# Substitutions in a minibinder against a YaeF/YiiX amidase

The target is a permuted papain-like amidase (YaeF/YiiX, C92 family) from *Liquorilactobacillus satsumensis*.

Target sequence: MLKTGDLVFVTATADELAKTIGASTQLNKGKNNLPSYSHVGLIEVTDHGEKFVLHATSKGGCIRETLSGFKKRVAEHCDFYRLSPRYHFDPSTVLRAAYSLLGSPYNFSFAPTAPGFYCADFIYTIFPTGIFSLIPMTFGPNHTVLPFWHDYYQKLAVKIPVAEPGINPNEMLHQVEMFTVFE

Starting binder: MHPIEKKARLLLAAMKKEGLSEEAIAQAESFLSAGEKKLEEGKNEEAFALYSEMWEFYVEERKK

Here is the predicted structure of the unmutated complex.
């Protein structure tokens, strides 16, 4: 049963950006055997059992939408996770931080120091310091840069932030012990 | 700490790590302080704009 503070991860989209994020941040399969994720959001469950996702989206920035609408949009290609009880955080405080960010623009640079928020940056920011850590960013397997990113950052007129501090959905699941939960 | 302020403090830390000048750091701290004041007043959009200016300042400074 879902509760406020759980996370939802997206495994597949038709979106070329999402596919490339997954391919650029894929973890070593021999170690964890995890699916490759391209997106993450925060679960809210109200006192009346209503369920919402709060997350940063490329089209809408930081939004709150119903879980049912979210699942339809991602064609149910999502998994739910809960942080291990060993991690101490107040779900109400995390939720209030998420609400305070609603309406913020999307951060297309993927650098947490830049204005706006991308999906993992949003989650990193609303959680207490020390649960998630920034790591050197990757843009392809084996320290390569996939061709998509050359075009992407050229259009932004920003250098590709290779090895600069950042975070992504796959790294969040690597860093933090989480277990699958069901709706 | 407000989530927008957390992002601005990450930027300040990055500027210090990259070894930007004391004058640049002082200017960045001025943006940070101005944004904090706006957050205390509940003016979140104005705080976001100040932190965006702080980032633009950083982008220009690292070209030097």
């Amino acid at each position: 049963m879902l509760k406020t503070g759980d996370l939802v991860f997206v495994t597949a989209t038709a979106d070329e950006l999402a596919k490339t994020i997954g391919a650029s941040t894929q973890l070593n399969k021999g170690k964890n055997n995890l699916p490759s994720y391209s997106h993450v959001g925060l679960i809210e469950v109200t006192d009346h059992g209503e369920k919402f996702v709060l997350h940063a989206t490329s089209k809408g920035g930081c939004i709150r939408e119903t879980l049912s609408g979210f699942k339809k949009r991602v064609a149910e290609h999502c998994d739910f996770y809960r942080l291990s009880p060993r991690y101490h955080f107040d779900p109400s405080t995390v939720l209030r931080a998420a609400y305070s960010l609603l309406g913020s623009p999307y951060n297309f640079s993927f650098a947490p120091t830049a204005p706006g928020f991308y999906c993992a940056d949003f989650i990193y920011t609303i959680f207490p310091t020390g649960i998630f850590s920034l790591i050197p960013m990757t843009f392809g397997p084996n320290h390569t840069v996939l061709p998509f990113w050359h075009d992407y950052y050229q259009k932004l007129a920003v250098k590709i932030p290779v090895a600069e501090p950042g975070i992504n959905p796959n790294e969040m699941l690597h860093q933090v012990e989480m277990f699958t939960v069901f709706e | 700490m407000h989530p927008i302020e957390k992002k601005a403090r990450l930027l300040l830390a990055a500027m210090k790590k990259e070894g930007l000048s004391e004058e640049a750091i002082a200017q960045a701290e001025s943006f940070l302080s101005a944004g904090e004041k706006k957050l205390e007043e509940g003016k979140n959009e104005e705080a976001f704009a100040l932190y965006s200016e702080m980032w633009e300042f950083y982008v220009e400074e690292r070209k030097k």

Every structure and binding outcome here is predicted by computer, and none has been measured.

## Step 1: I4H, K7L and R62E

Q: Binder K7 forms a salt bridge with target D121, rests against F117 and hydrogen-bonds to the backbone of P112, A114 and G116. Binder I4 and R62 graze target L101 and E164, respectively. What's the likely effect of I4H, K7L and R62E together?

A: Likely a large loss in binding, with no reliable pose. Leucine cannot make lysine's polar contacts, a plausible cause, though the other substitutions may contribute.

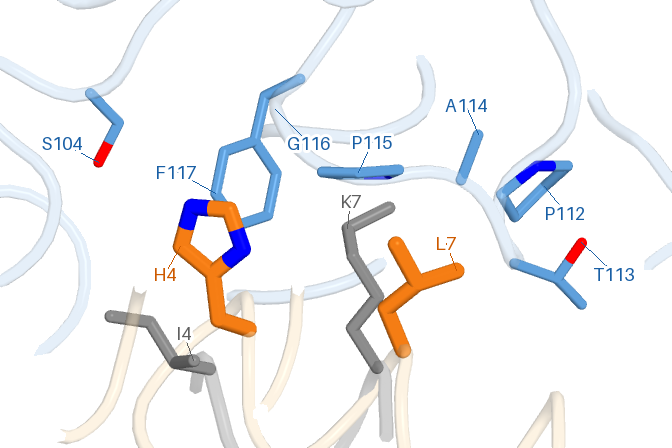
K7L and I4H overlaid on the earlier pose near target S104 and P112–F117, with old side chains gray, new ones orange and target residues blue. Here and below, any dashes link polar atoms that lie close in one sampled model; only those that persist from model to model count as bonds in the text.

## Step 2: K7R

Q: Were the binder to carry K7R, keeping a positive charge opposite target D121, how would it fare against the running best?

A: Likely worse, and its placement becomes uncertain. Charge alone seems insufficient: arginine's broad tip may fit the target loop less well than lysine's compact amine.

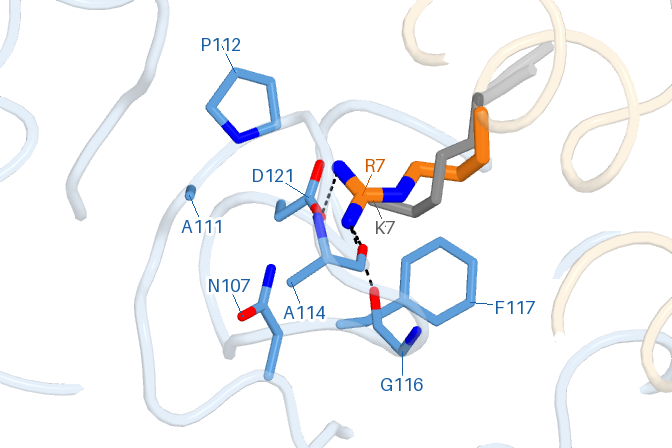
K7R among target P112, A114, G116, F117 and D121.

## Step 3: L10T

Q: Binder L10 lies against target P112, T113 and L134. Claim: the L10T variant binds better than the running best. Agree or disagree?

A: Disagree; it is predicted to bind far worse, without a convincing pose. Threonine is shorter, more polar and less suited to a helix, so both packing and helix 1 may suffer.

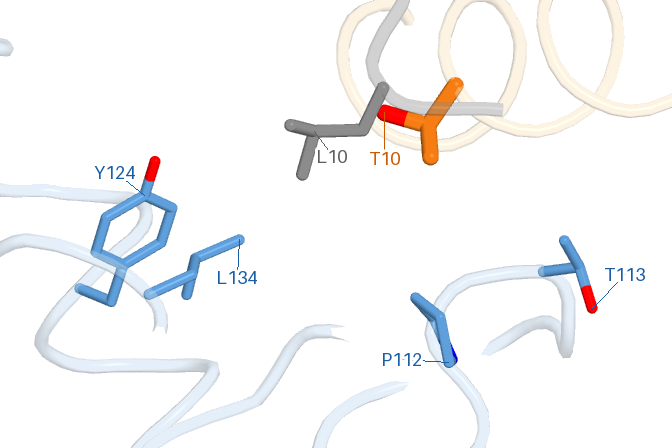
L10T beside target P112, T113, Y124 and L134.

## Step 4: K7F, F48W and S52Y

Q: Binder K7 pairs with target D121. On helix 3, binder F48 covers target P105, P115 and G116, and binder S52 meets target P115. What's the predicted effect of K7F, F48W and S52Y?

A: Negative, and strongly so. No dependable complex emerges. The lost charge, the added bulk or both could be responsible.

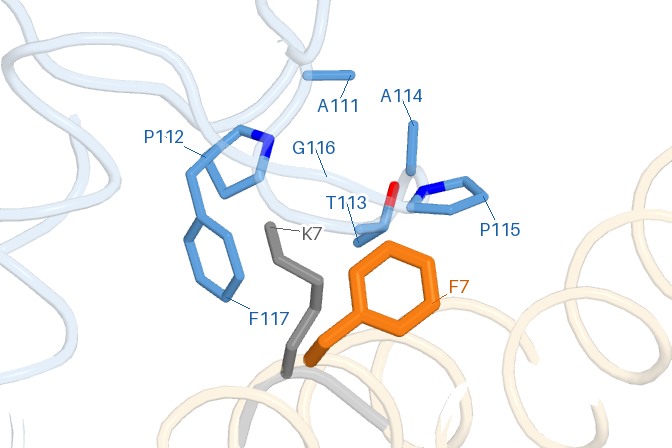
K7F overlaid on the earlier pose beside target A111–F117.

## Step 5: K7R, L10V and S52L

Q: Binder K7 reaches target D121, binder L10 meets target P112, T113 and L134, and binder S52 touches target P115. True or false: K7R, L10V and S52L would boost affinity.

A: False; predicted affinity falls sharply, and the pose is unresolved. The drop exceeds that of K7R alone, suggesting a further cost from L10V, S52L or both.

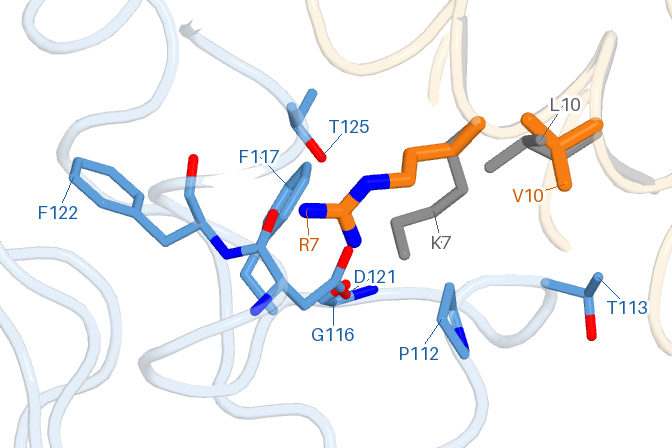
K7R and L10V overlaid on the earlier pose near target P112, T113, F117 and D121.

## Step 6: W55S

Q: Binder W55, on helix 3, rests on target A114 and P115. Does W55S favor or disfavor binding?

A: It heavily disfavors predicted binding, leaving no clear docking position. Serine probably cannot replace the broad surface that tryptophan lays against this loop.

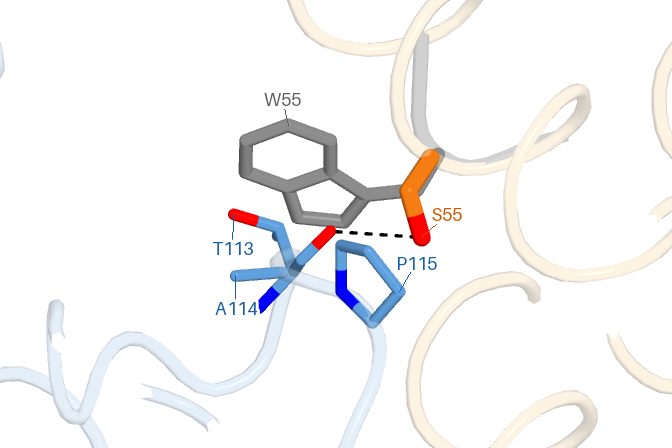
W55S beside target T113, A114 and P115.

## Step 7: I4W, F48W and W55V

Q: Binder I4 brushes target L101, while binder F48 and W55 both contact the loop around target P115. What's the likely effect of I4W, F48W and W55V?

A: Likely a large loss, with no trustworthy pose. Removing the binder's W55 ring may hurt as it does in step 6, but its share cannot be separated here.

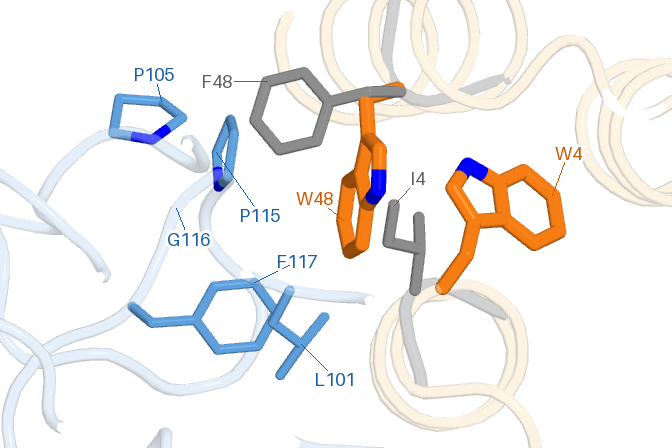
F48W and I4W overlaid on the earlier pose near target L101, P105, P115 and F117.

## Step 8: K6E

Q: Binder K6, on helix 1, hydrogen-bonds to the backbone of target Y124, T125 and F127 and leans on T125. How would K6E fare relative to the running best?

A: Likely better, and it becomes the running best. E6 makes no stable target contact, and the binder shifts. Its H2 now hydrogen-bonds to the backbone of target S100, and its P3 trades target A97 for F117 and T125. Binder K7 loses its bonds to target P112 and A114. Releasing the K6 contacts may let the binder settle into a better overall position.

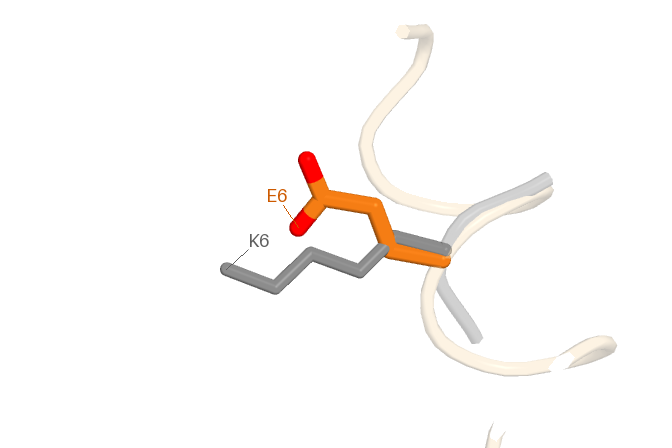
K6E, with the old binder overlaid on the new pose and no target residue close enough to draw.

## Step 9: I4S, F48Y and R62K

Q: In the shifted pose, binder I4 contacts target P105, P115 and F117. Binder F48 lies on target G103 and S104, and binder R62 skims target A157, V158 and K159. Claim: adding I4S, F48Y and R62K improves on the running best. Agree or disagree?

A: Agree, it is predicted to bind better, and all three carry forward. Binder S4 only grazes target S104 and F117, and binder K62 has no lasting contact. Binder Y48 adds target P105 and a hydrogen bond to the S100 backbone. Binder W55 gains target T113, while binder K7 lets go of target A114, P115 and G116. No single substitution can take the credit.

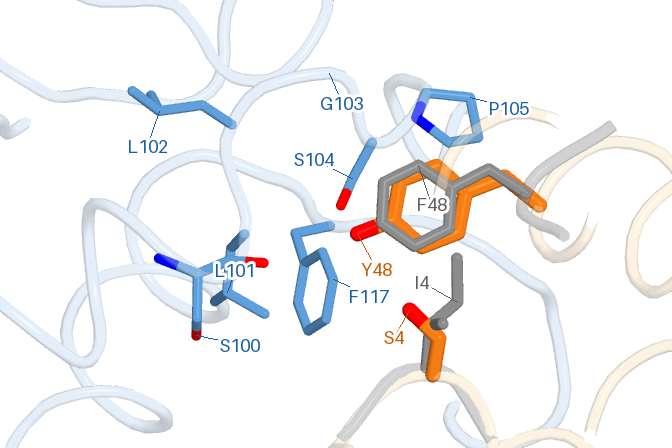
F48Y and I4S near target S100–P105 and F117.

## Step 10: L11S

Q: Binder L11, on helix 1, sits against target T113. What's the expected effect of L11S?

A: Negative, by a wide margin, and the binder cannot be placed reliably. Serine is probably too small and polar to cover the target threonine as leucine does.

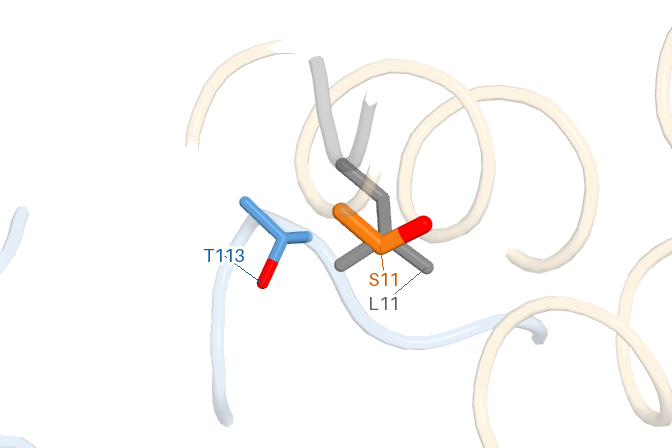
L11S overlaid on the earlier pose beside target T113.

## Step 11: K7H

Q: Binder K7 still touches target F117 and forms a salt bridge with D121. True or false: K7H would raise affinity.

A: False; computed affinity drops steeply. Histidine keeps target F117 and hydrogen-bonds to the backbone of A114 and G116, but the salt bridge is gone. Those bonds apparently cannot compensate for a shorter, mostly uncharged side chain.

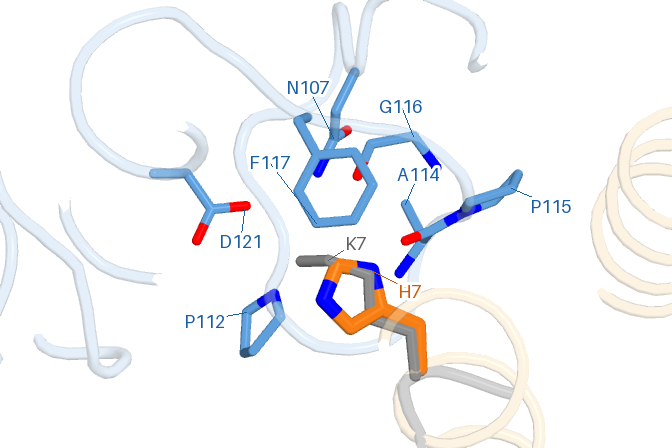
K7H among target A114, G116, F117 and D121.

## Step 12: A14F, E45Q and Y48F

Q: Binder A14 and E45 lightly touch target T113 and G103, respectively. Binder Y48 bonds to the target's S100 backbone and covers G103–P105. Do A14F, E45Q and Y48F together favor or disfavor binding?

A: Neither, by prediction, so the running best stays. Binder F14 still only grazes target T113, binder Q45 settles onto target G103, and binder F48 gives up target S100 and P105. Binder H2 gains packing against target S100, while binder V59 leaves target V158. Gains and losses may cancel.

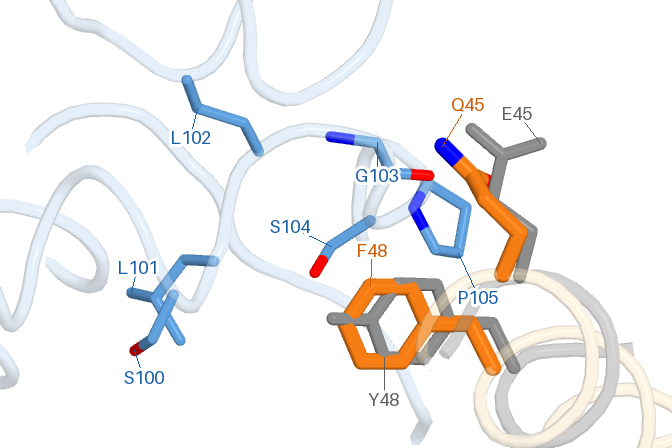
Y48F and E45Q beside target S100–P105.

## Step 13: Y48R

Q: Binder Y48 lays its ring along target G103–P105. What's the likely effect of Y48R?

A: Likely a large loss. Arginine retains target G103 and S104 but not P105, and neither it nor binder H2 bonds to target S100. A flexible, charged chain seems a poor replacement for a ring here.

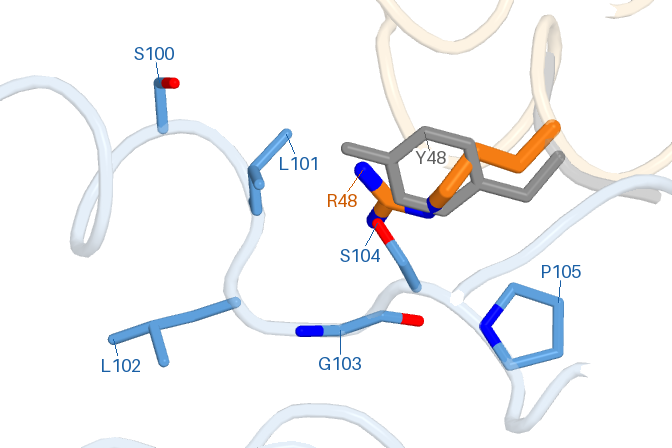
Y48R beside target S100–P105.

## Step 14: S52K

Q: Binder S52 makes only glancing contact with target P105 and P115. Were the binder to carry S52K, how would it compare with the running best?

A: Likely far worse, with no well-defined pose. Lysine may crowd the prolines, which offer nothing to balance its charge.

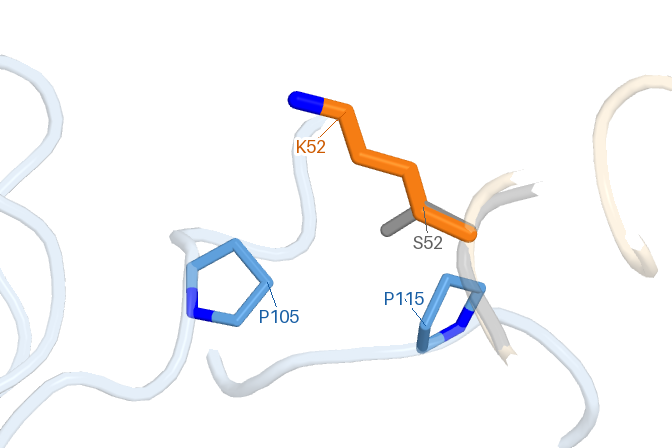
S52K overlaid on the earlier pose beside target P105 and P115.

## Step 15: K7E

Q: Binder K7 contacts target F117 and D121. Claim: the K7E variant is a better binder than the running best. Agree or disagree?

A: Disagree; modelled binding is far worse, and no credible pose appears. Glutamate presumably turns attraction to target D121 into repulsion.

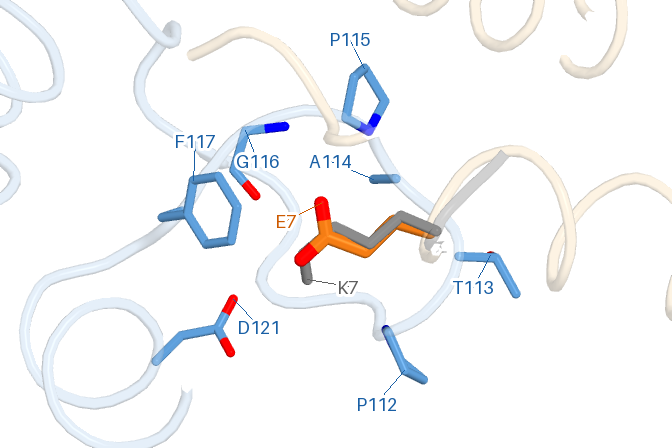
K7E overlaid on the earlier pose near target P112–F117 and D121.

## Step 16: P3F

Q: Binder P3, at the start of helix 1, nestles against target L101, F117 and T125. What's the predicted effect of P3F?

A: Negative, severely so, with the binding position left uncertain. Phenylalanine may be too large for a spot that accommodates compact proline.

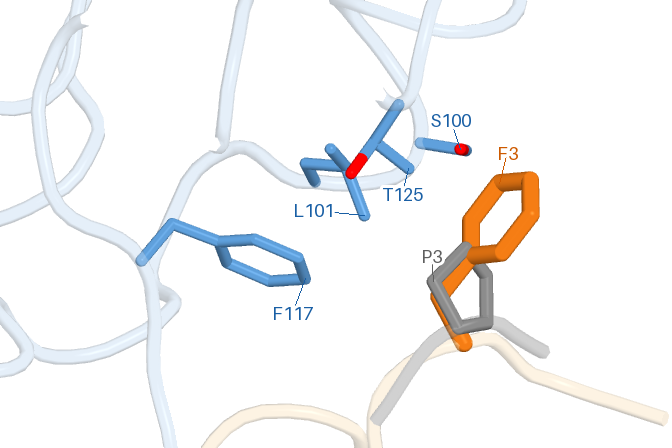
P3F among target S100, L101, F117 and T125.

## Step 17: Y48K

Q: Binder Y48 spans the target's S100 backbone and G103–P105. True or false: Y48K would boost affinity.

A: False; expected affinity falls a long way, and the binder finds no secure placement. As with arginine, exchanging a flat ring for a positive chain probably suits this loop poorly.

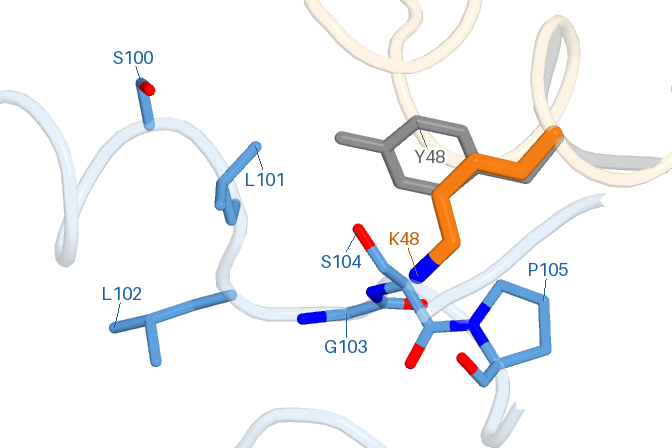
Y48K overlaid on the earlier pose beside target S100–P105.

## Step 18: Y48F

Q: Binder Y48 hydrogen-bonds to target S100 and rests on G103–P105. Does Y48F alone, which removes just the hydroxyl, favor or disfavor binding?

A: It favors predicted binding and becomes the running best. Binder F48 keeps target G103 and S104, losing P105 and the hydrogen bond, while binder H2 gains packing against target S100. Perhaps that bond does not repay the cost of taking the hydroxyl out of water, though the contacts leave this open.

The result suggests that step 9 owes its gain to I4S, R62K or both, and that A14F and E45Q together offset Y48F in step 12.

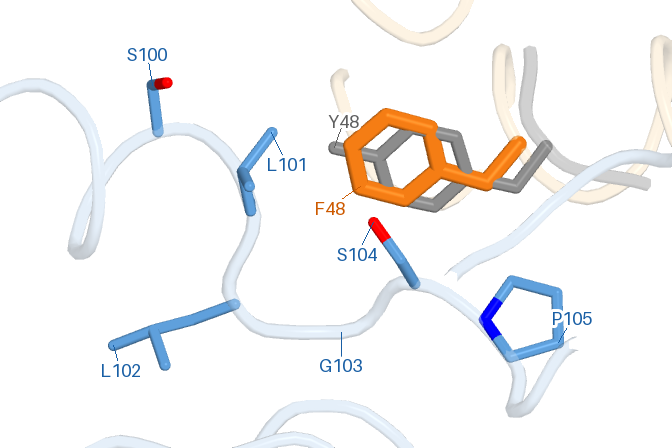
Y48F beside target S100–P105.

## The resulting design

The overall best carries I4S, K6E and R62K, with position 48 back to phenylalanine. It is predicted to bind far better than the start, through a confidently modelled interface.

Final binder: MHPSEEKARLLLAAMKKEGLSEEAIAQAESFLSAGEKKLEEGKNEEAFALYSEMWEFYVEEKKK

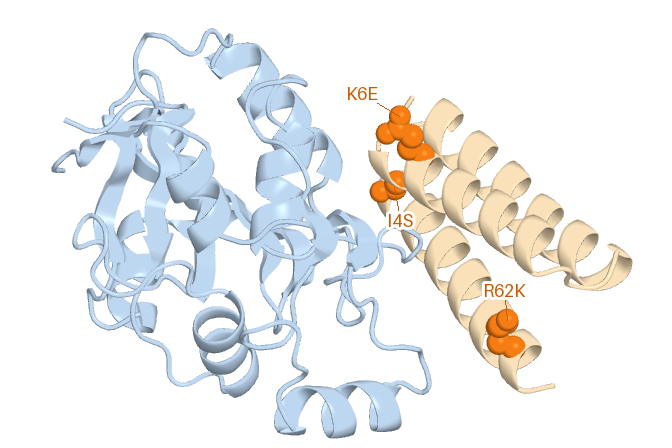
The final complex, with the target pale blue, the binder pale orange and side chains that differ from the start as orange spheres.

## What this target wants

On binder helix 1, the predictions favor lysine at position 7, against target F117 and D121. Arginine fares worse there, and histidine and glutamate far worse. They also favor compact proline at 3, against target L101, F117 and T125, and leucine at 11, against target T113. Leucine at 10 beats threonine, although that is tested only in the starting design. Just ahead of the helix, binder H2 engages target S100.

On binder helix 3, the predictions favor aromatic rings against the target's loops: phenylalanine at 48 on target G103 and S104, and tryptophan at 55 on target T113–P115. Binder E45 also contacts target G103. Positive side chains at binder 48 or 52 are best avoided, as is a small residue at 55.

Extra contacts do not always improve predicted binding. The models prefer glutamate at binder position 6 and phenylalanine at 48, even though each gives up hydrogen bonding to the target.